The target is a probable butyrate kinase from Spirochaetota.

Target sequence: MRVQNNEERQAEMKSETNASPSRFLVINPGSTSTKAAIYRGSSQWELEEEAQASLDHNGNISSMEPIDQLEPRLQAVERFLEEHDSSGLRAVAGRGGLTRPLEAGSYGINDGMIRDLSSARYGNHASNLGALMARRIAEQRKIPSLIADPVGVDQFEPPARYSGWPGLERKCQLHALNMRSVAREAARDMGGVMEDFNFIIAHLGGGISIGPMTGGRIIDVNNAMDGGPFSPQRCGTLPLTGLIDICFSGEYRSAGELKKALTRTGGLNAYLGTDDAREVIRRIKDGDENAQSVYRAMAYQISKEIGAMAAVLKGRVDAIILTGGLPRPPLSDWIAEHCSWIAGIRIYPGEMELLALARAAARHVFDGEVLLDY

Starting minibinder sequence: MKRIEVEILEQDGGDQITVRLKRRNLAEFVKQLKALGIRDYYVYVDPEDPNLVEAVVRLERYLRRRRRRR

Folding the sequences together gives this model.
Amino acid sequence: MRVQNNEERQAEMKSETNASPSRFLVINPGSTSTKAAIYRGSSQWELEEEAQASLDHNGNISSMEPIDQLEPRLQAVERFLEEHDSSGLRAVAGRGGLTRPLEAGSYGINDGMIRDLSSARYGNHASNLGALMARRIAEQRKIPSLIADPVGVDQFEPPARYSGWPGLERKCQLHALNMRSVAREAARDMGGVMEDFNFIIAHLGGGISIGPMTGGRIIDVNNAMDGGPFSPQRCGTLPLTGLIDICFSGEYRSAGELKKALTRTGGLNAYLGTDDAREVIRRIKDGDENAQSVYRAMAYQISKEIGAMAAVLKGRVDAIILTGGLPRPPLSDWIAEHCSWIAGIRIYPGEMELLALARAAARHVFDGEVLLDY
Amino acid sequence: MKRIEVEILEQDGGDQITVRLKRRNLAEFVKQLKALGIRDYYVYVDPEDPNLVEAVVRLERYLRRRRRRR
């Protein structure tokens, strides 16, 4: 007769609890709310979103300095965790804030990063709170915290920095998190990793960023705030002399006013009175020739930028990747007409920042991807 | 060449066809288009079912090249 001792029973119970699912918390603070989600899975490719919320911060939170918003926002995220199954939490990923220029990758949230973000050294925005919240929650649970591919990612090759005017450099600003996330997904569909391929990646949303990727590096991009194709909200590149005339016309009270107009109410909004591409498509289907002409002009400019990025890659392009909310017919058809000779086109619709953060956490936990030092 | 199951969603006069297929078959589908000399296509990953893709295959250039070879 076999007698099972107390340690053997406890080991069996611990083994059963060690088989609990792996979960990841992701945090993306915006100006007036905090988006949070819990993902569960066994690999970066097998993540399921179990819960998501936009945690609205009632009252006058937006009137507070961002750093003073930390505790109310953190309390909201902690309540979100209490309201959902957070067992088996393995890591916390935050949307990266305004840092010094960085290489692409996932970063552990070290004391240097906390100091820079807390003091707003590189800019004062609510997004700085993502790393702060992620670190606080992760420390309490003795699990890793990280950010991934933050806004400060800058992998420009030296020629990409020239504008043609000394002292006025082209600036690297792009949707790095989403663009790199869809590149990883496309590479997987192609049987490799993103470092194996040359891509042209077009993020087609309220702003448009198009950049060439080689060796896993995005080495050029149009800054959606400052040039490239016009978009639903942004004017894109303007004729230089006409812009100067506008600046001295007296129509605008300040540089700030004009910059807001060109980047928030430009593009489709300026031409058609709407930045909603679905409405523009509806007008086209109803026979609105002006809507069609403007929307086709946007497709034309996107296609020219893709062609320019093909030249950066010297014609060695394995795929053109379209992402964001815009790439659907007729826009996708028109882009394909112009660009299919360059490479096959793959569309990954939407912008999945929370999922991209969860995948970065999963790569660290499951694949041993090293967290870079800030 | 492997057999791939596709579902035809739309076919307009023989110039363009829209098909749906399982995402795991996408690499082989693209390989077969390449073998036929068909370059005018794009694929669309379904955001609601990530195991499915749609491909829009534009046949106009392919058909014109075949006519010229006659």
């Amino acid at each position: 007769m076999r007698v099972q001792n107390n340690e053997e029973r406890q080991a069996e119970m611990k083994s059963e609890t060690n088989a609990s699912p792996s979960r990841f918390l992701v945090i993306n603070p915006g100006s007036t709310s905090t988006k949070a989600a819990i993902y569960r899975g066994s690999s970066q490719w097998e993540l399921e979103e179990e819960a998501q919320a936009s945690l609205d911060h009632n009252g006058n939170i937006s009137s507070m300095e961002p750093i003073d918003q930390l505790e109310p926002r953190l309390q909201a995220v902690e309540r979100f965790l209490e309201e959902h199954d957070s067992s088996g939490l393995r890591a916390v990923a935050g949307r990266g804030g305004l840092t010094r220029p960085l290489e692409a990758g996932s970063y552990g949230i070290n004391d240097g990063m906390i100091r820079d973000l807390s003091s707003a050294r590189y800019g004062n925005h609510a997004s700085n709170l993502g790393a702060l919240m992620a670190r606080r929650i992760a420390e309490q649970r003795k699990i890793p915290s990280l950010i991934a591919d933050p806004v400060g990612v800058d992998q420009f090759e030296p020629p990409a920095r020239y504008s043609g005017w000394p002292g006025l450099e082209r600036k690297c600003q792009l949707h790095a998190l989403n663009m790199r996330s869809v590149a990883r997904e496309a590479a997987r569909d192609m049987g490799g990793v993103m470092e194996d391929f040359n891509f042209i990646i077009a993020h087609l949303g309220g702003g448009i960023s198009i950049g060439p990727m080689t060796g896993g590096r995005i080495i050029d991009v149009n800054n959606a705030m400052d040039g490239g194709p016009f978009s639903p909200q942004r004017c894109g590149t303007l004729p230089l002399t006409g812009l100067i005339d506008i600046c001295f016309s007296g129509e605008y009270r300040s540089a700030g006013e004009l910059k807001k107009a060109l980047t928030r109410t430009g593009g489709l909004n300026a031409y058609l009175g709407t930045d909603d591409a679905r409405e523009v498509i509806r007008r086209i289907k109803d026979g609105d020739e002006n809507a069609q002409s403007v929307y086709r002009a946007m497709a034309y400019q996107i296609s020219k930028e893709i062609g320019a990025m093909a030249a950066v890659l010297k014609g060695r392009v394995d795929a053109i990747i379209l992402t964001g909310g815009l790439p659907r017919p007729p826009l996708s058809d028109w882009i394909a007409e112009h660009c299919s000779w360059i490479a096959g086109i793959r569309i990954y619709p939407g912008e999945m920042e929370l999922l991209a953060l969860a995948r970065a956490a999963a790569r660290h936990v499951f694949d041993g991807e090293v967290l870079l030092d800030y | 060449m492997k057999r791939i199951e596709v579902e035809i969603l739309e076919q307009d006069g023989g110039d363009q066809i829209t098909v749906r297929l399982k995402r795991r078959n996408l690499a082989e589908f693209v390989k077969q288009l390449k073998a036929l000399g068909i370059r005018d296509y794009y694929v669309y990953v379904d955001p609601e079912d990530p195991n499915l893709v749609e491909a829009v295959v534009r046949l106009e250039r392919y058909l014109r090249r075949r006519r010229r070879r006659r």

All structures and binding effects described here are computed predictions that only experiments could confirm.

The first design puts V43Y into the starting binder, which serves as the template, and underperforms it by a wide margin in silico. V43, in the binder's third strand, makes backbone hydrogen bonds with target I345 and I347 and rests against target R346. With tyrosine, the binder cannot be placed reliably. The ring may be too bulky for the paired strands to accommodate.

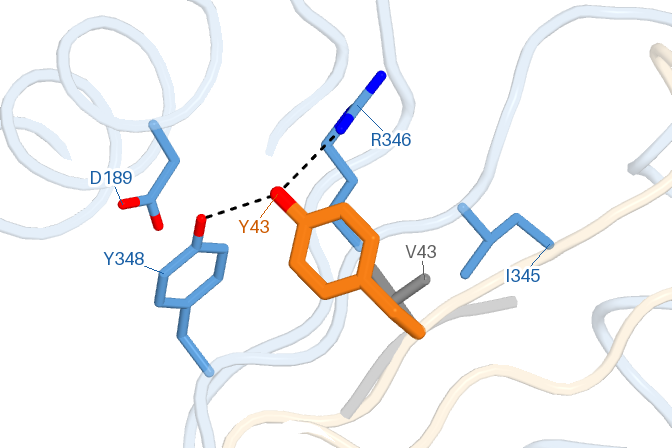
V43Y beside target D189, I345, R346 and Y348, with the old side chain in gray, the new one in orange and target residues in blue. Dashes in these pictures mark polar contacts in a single prediction; the text follows the consensus of the predictions, so the two can differ.

With Y41I, in the same strand, the modelled interface deteriorates. The template's Y41 lies against target G344, whereas the mutant has no dependable pose. Glycine leaves the backbone exposed, and a flat ring plausibly covers it better than a branched side chain.

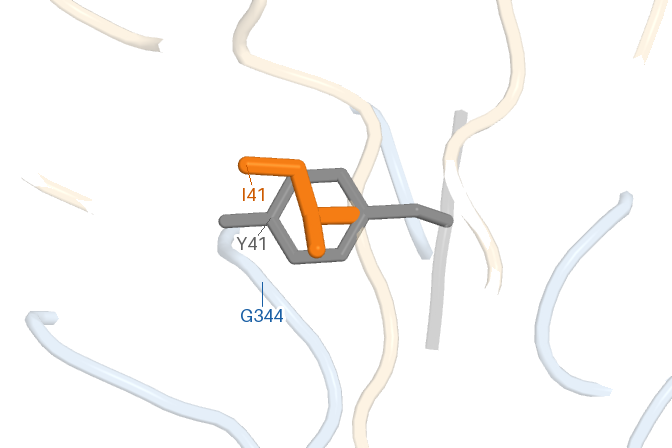
Y41I next to target G344.

Pairing L26F with Y41N gives a design that underperforms badly in silico. In the template, L26 in the first helix only grazes target R346, while Y41 covers target G344. The new complex is too uncertain to read, so the loss cannot be assigned to either mutation.

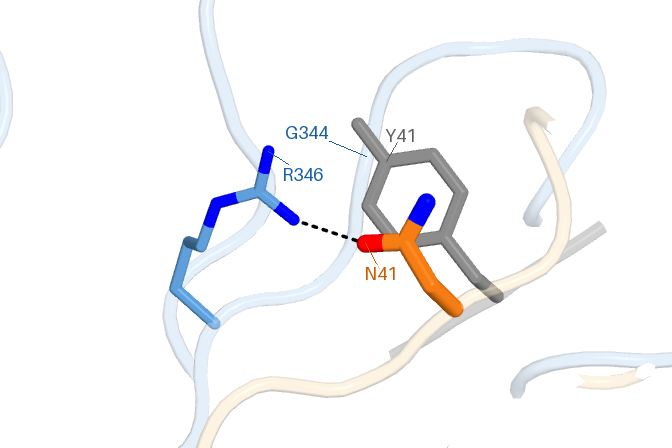
Y41N with target G344 and R346.

Y41L alone makes the modelled interface deteriorate sharply. The ring over target G344 is gone, and no convincing pose emerges. Since leucine and isoleucine both fall short, hydrophobicity alone seems insufficient here.

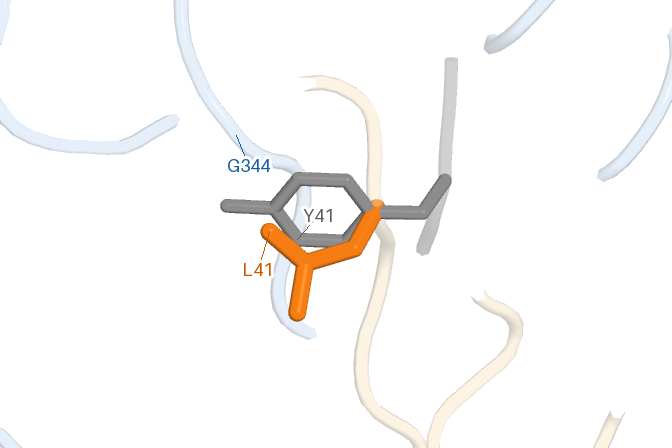
Y41L next to target G344.

Y42T with R58N performs about level with the template in silico and is not kept. Binder Y42 hydrogen-bonds to target S332 and D333 and also touches A336, I345 and I347; threonine retains only the isoleucine contacts. In the binder's fourth strand, N58 gives up the arginine's salt bridge to target D333. Gains elsewhere may offset these losses: binder Y41 forms a backbone hydrogen bond with target I345, and binder R23 settles against target D189.

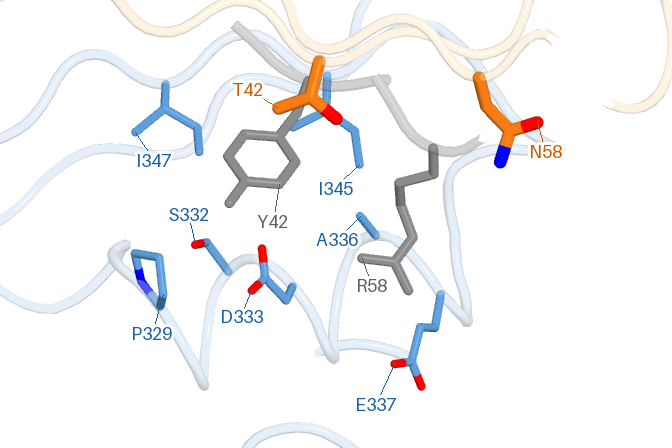
Y42T and R58N with target P329, S332, D333, A336, E337, I345 and I347.

The next design combines Y41L and P47L, and it underperforms heavily in silico. The template's Y41 and loop residue P47 meet target G344 and P349, respectively, but the mutant's placement is unresolved. Y41L is already very damaging alone, so this says little about P47L.

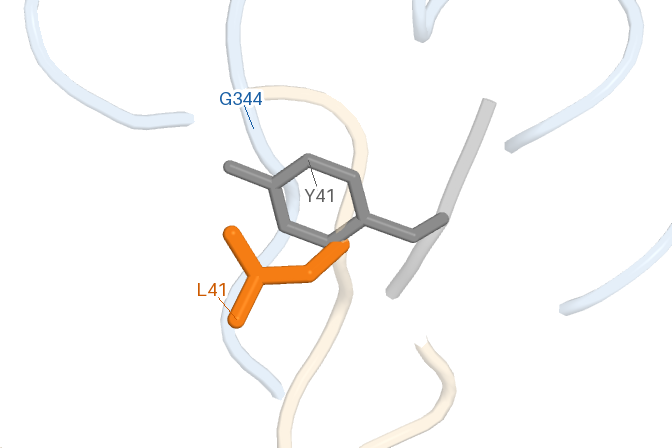
Y41L, from the double mutant, beside target G344.

With V43I and E60T, the modelled interface improves, and this design becomes the template. Like valine, I43 bonds through its backbone to target I345 and I347 and leans on R346. Binder position 60, in the second helix, has no lasting target contact before or after. Isoleucine keeps the β-branching that suits a strand and adds a little nonpolar surface, but the unchanged contacts do not reveal which mutation helps.

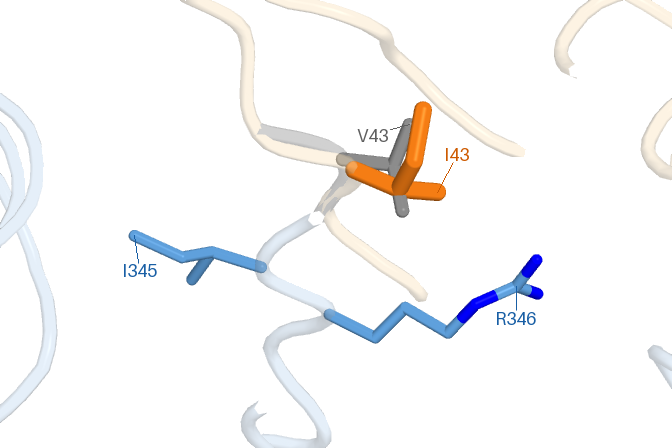
V43I with target I345 and R346.

Y42F plus R58L greatly underperforms the new template in silico. Phenylalanine lacks the hydroxyl available to Y42 for hydrogen bonding with target S332 and D333. Leucine cannot replace the R58 salt bridge, which in this template goes to target E337. No trustworthy pose results. Y42T with R58N sheds polar contacts without such a penalty, so the trouble may lie in placing these nonpolar groups beside an acidic patch.

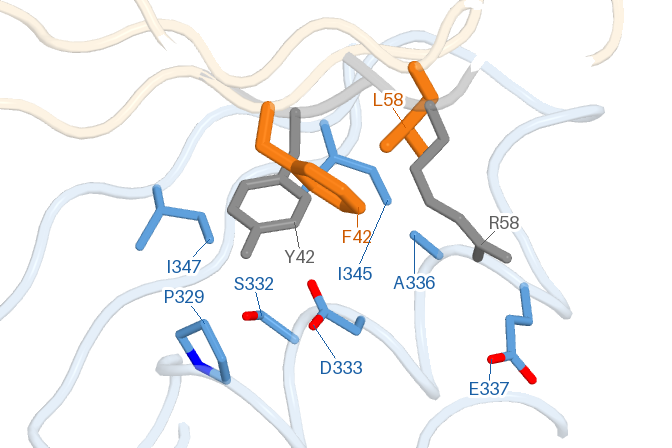
Y42F and R58L with target P329, S332, D333, A336, E337, I345 and I347.

The modelled interface deteriorates when R39T and V45Y are introduced together. Binder loop residue R39 hydrogen-bonds to the backbone of target W341, while T39 merely brushes target S340. Y45 keeps valine's backbone bond to target I347 and contact with Y348, and adds contact with target D189 and a hydrogen bond to R346. However, binder R23, Y41 and I43 lose their packing against target E185, G344 and R346, respectively. The larger ring may gain its contacts at their expense, though R39T could also contribute.

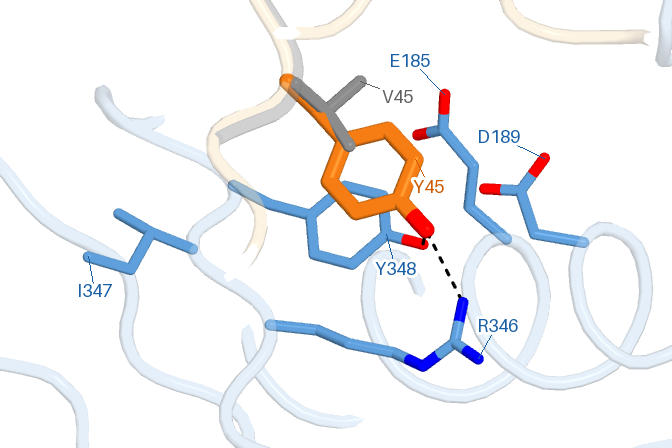
V45Y among target E185, D189, R346, I347 and Y348.

A27L, in the binder's first helix, leaves the modelled interface about as good as before and is not carried forward. Alanine hardly reaches target D189, whereas leucine rests on target M190, and binder R58 gains a salt bridge to target D333. These added contacts bring no clear predicted benefit.

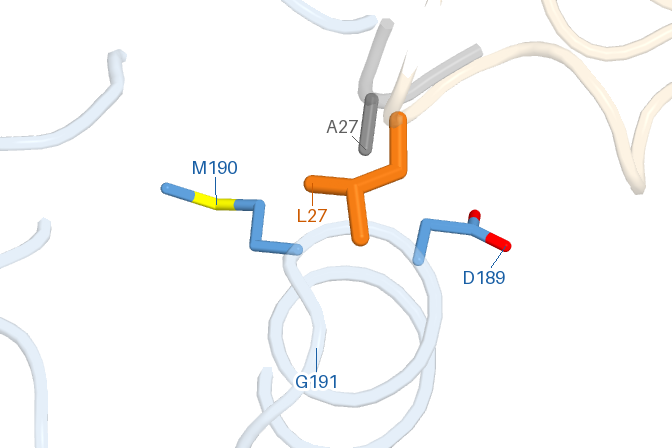
A27L near target D189, M190 and G191.

A design carrying Y42M and L52K outperforms the template in silico and replaces it. M42 loses the tyrosine's hydrogen bonds to target S332 and D333 but fits against S332, A336 and I345. Binder position 52, in the fourth strand, has no stable target contact as either residue. The backbone bond between binder Y41 and target I345 appears again, as it does in the Y42T design. Removing the ring at 42 may let the strands pair further, although an effect of L52K cannot be excluded.

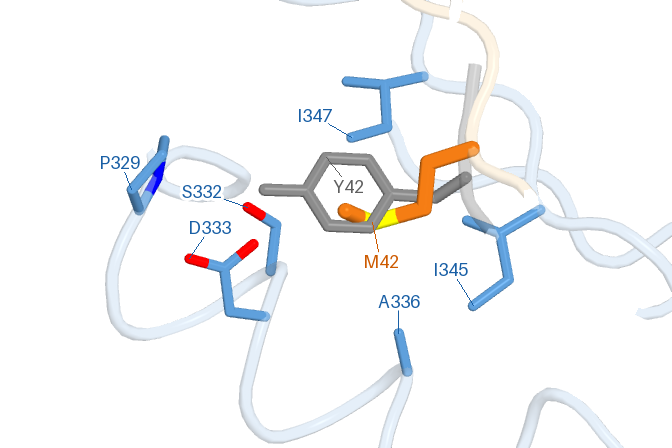
Y42M with target P329, S332, D333, A336, I345 and I347.

Together, K22L and D40A roughly match the template in silico, so neither is retained. Position 22, in the binder's second strand, makes no consistent target contact either way. Binder D40 hydrogen-bonds to target S340, while A40 only skims target G344. In possible compensation, binder R39 bonds to the backbone of target S340, and Y41 shifts from target G344 onto A336 and S340. Binder L26 and M42 lose their contacts with target D189 and S332, respectively.

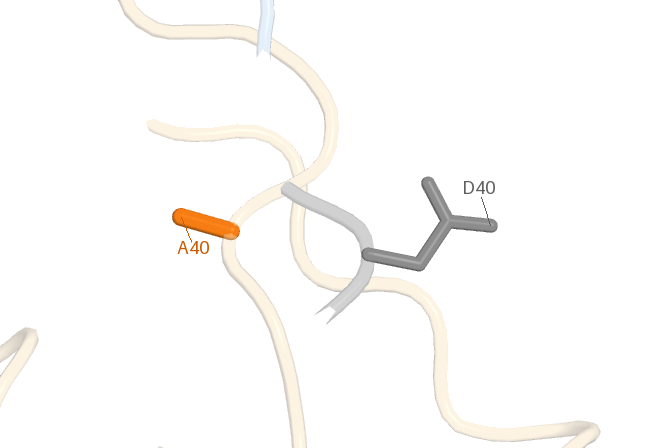
D40A, with the old binder laid onto the new pose and no target residue near enough to draw.

M42T improves the modelled interface and is adopted into the template. Where methionine touches target S332, A336 and I345, threonine sits against I345 and I347, both on the target's strand. A compact, β-branched residue probably suits this pairing better. The earlier tie for Y42T with R58N might reflect a cost of losing R58, but the backgrounds also differ.

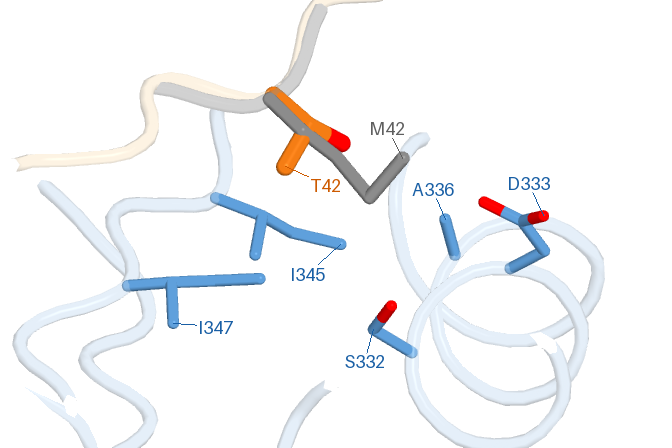
M42T with target S332, D333, A336, I345 and I347.

On this template, A27L makes no appreciable difference in silico, and alanine stays. Binder A27 already contacts target M190, and leucine does the same, so the extra bulk appears to offer little.

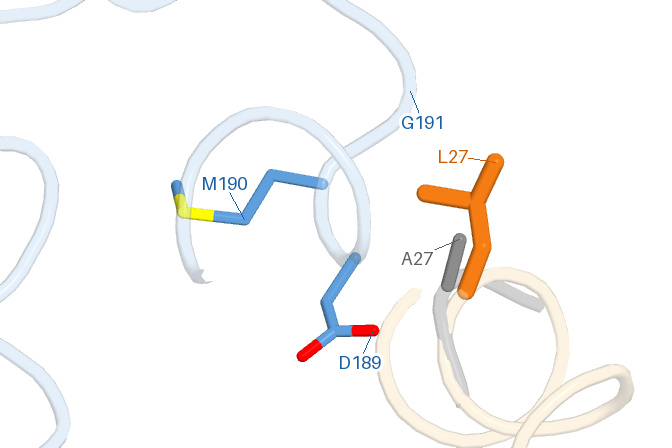
A27L beside target D189, M190 and G191.

The best design overall is the template produced by M42T. It carries Y42T, V43I, L52K and E60T relative to the starting binder, far outperforms it in silico, and has a confidently predicted interface.

Final sequence: MKRIEVEILEQDGGDQITVRLKRRNLAEFVKQLKALGIRDYTIYVDPEDPNKVEAVVRLTRYLRRRRRRR

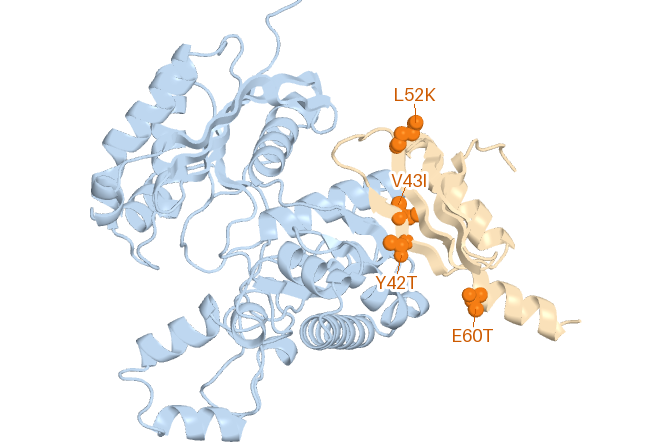
The final complex, with the target in pale blue, the binder in pale orange and side chains that differ from the start as orange spheres.

The predictions favor a binder whose third strand pairs with the target's strand, with backbone hydrogen bonds from binder positions 41, 43 and 45 to target I345 and I347. They prefer tyrosine at 41 over target G344, a small β-branched threonine at 42, and modest branched nonpolar residues at 43 and 45, best represented by I43 and V45.

Around that core, the best model has binder Y44 against target I347 and P349, binder P47 on P349, and a hydrogen bond from binder D40 to target S340. From the binder's first helix, positively charged R23 forms salt bridges with target E185 and D189, L26 touches D189, and alanine at 27 suffices for target M190. R23 and Y44 are never mutated, so their importance is inferred from contacts alone.

The predictions argue against aliphatic replacements at 41 and tyrosine at 43. On evidence from paired mutations only, they also disfavor L26F with Y41N, V45Y with R39T, and Y42F with R58L. Preserving and extending the strand pairing appears to matter more than adding contacts through larger side chains.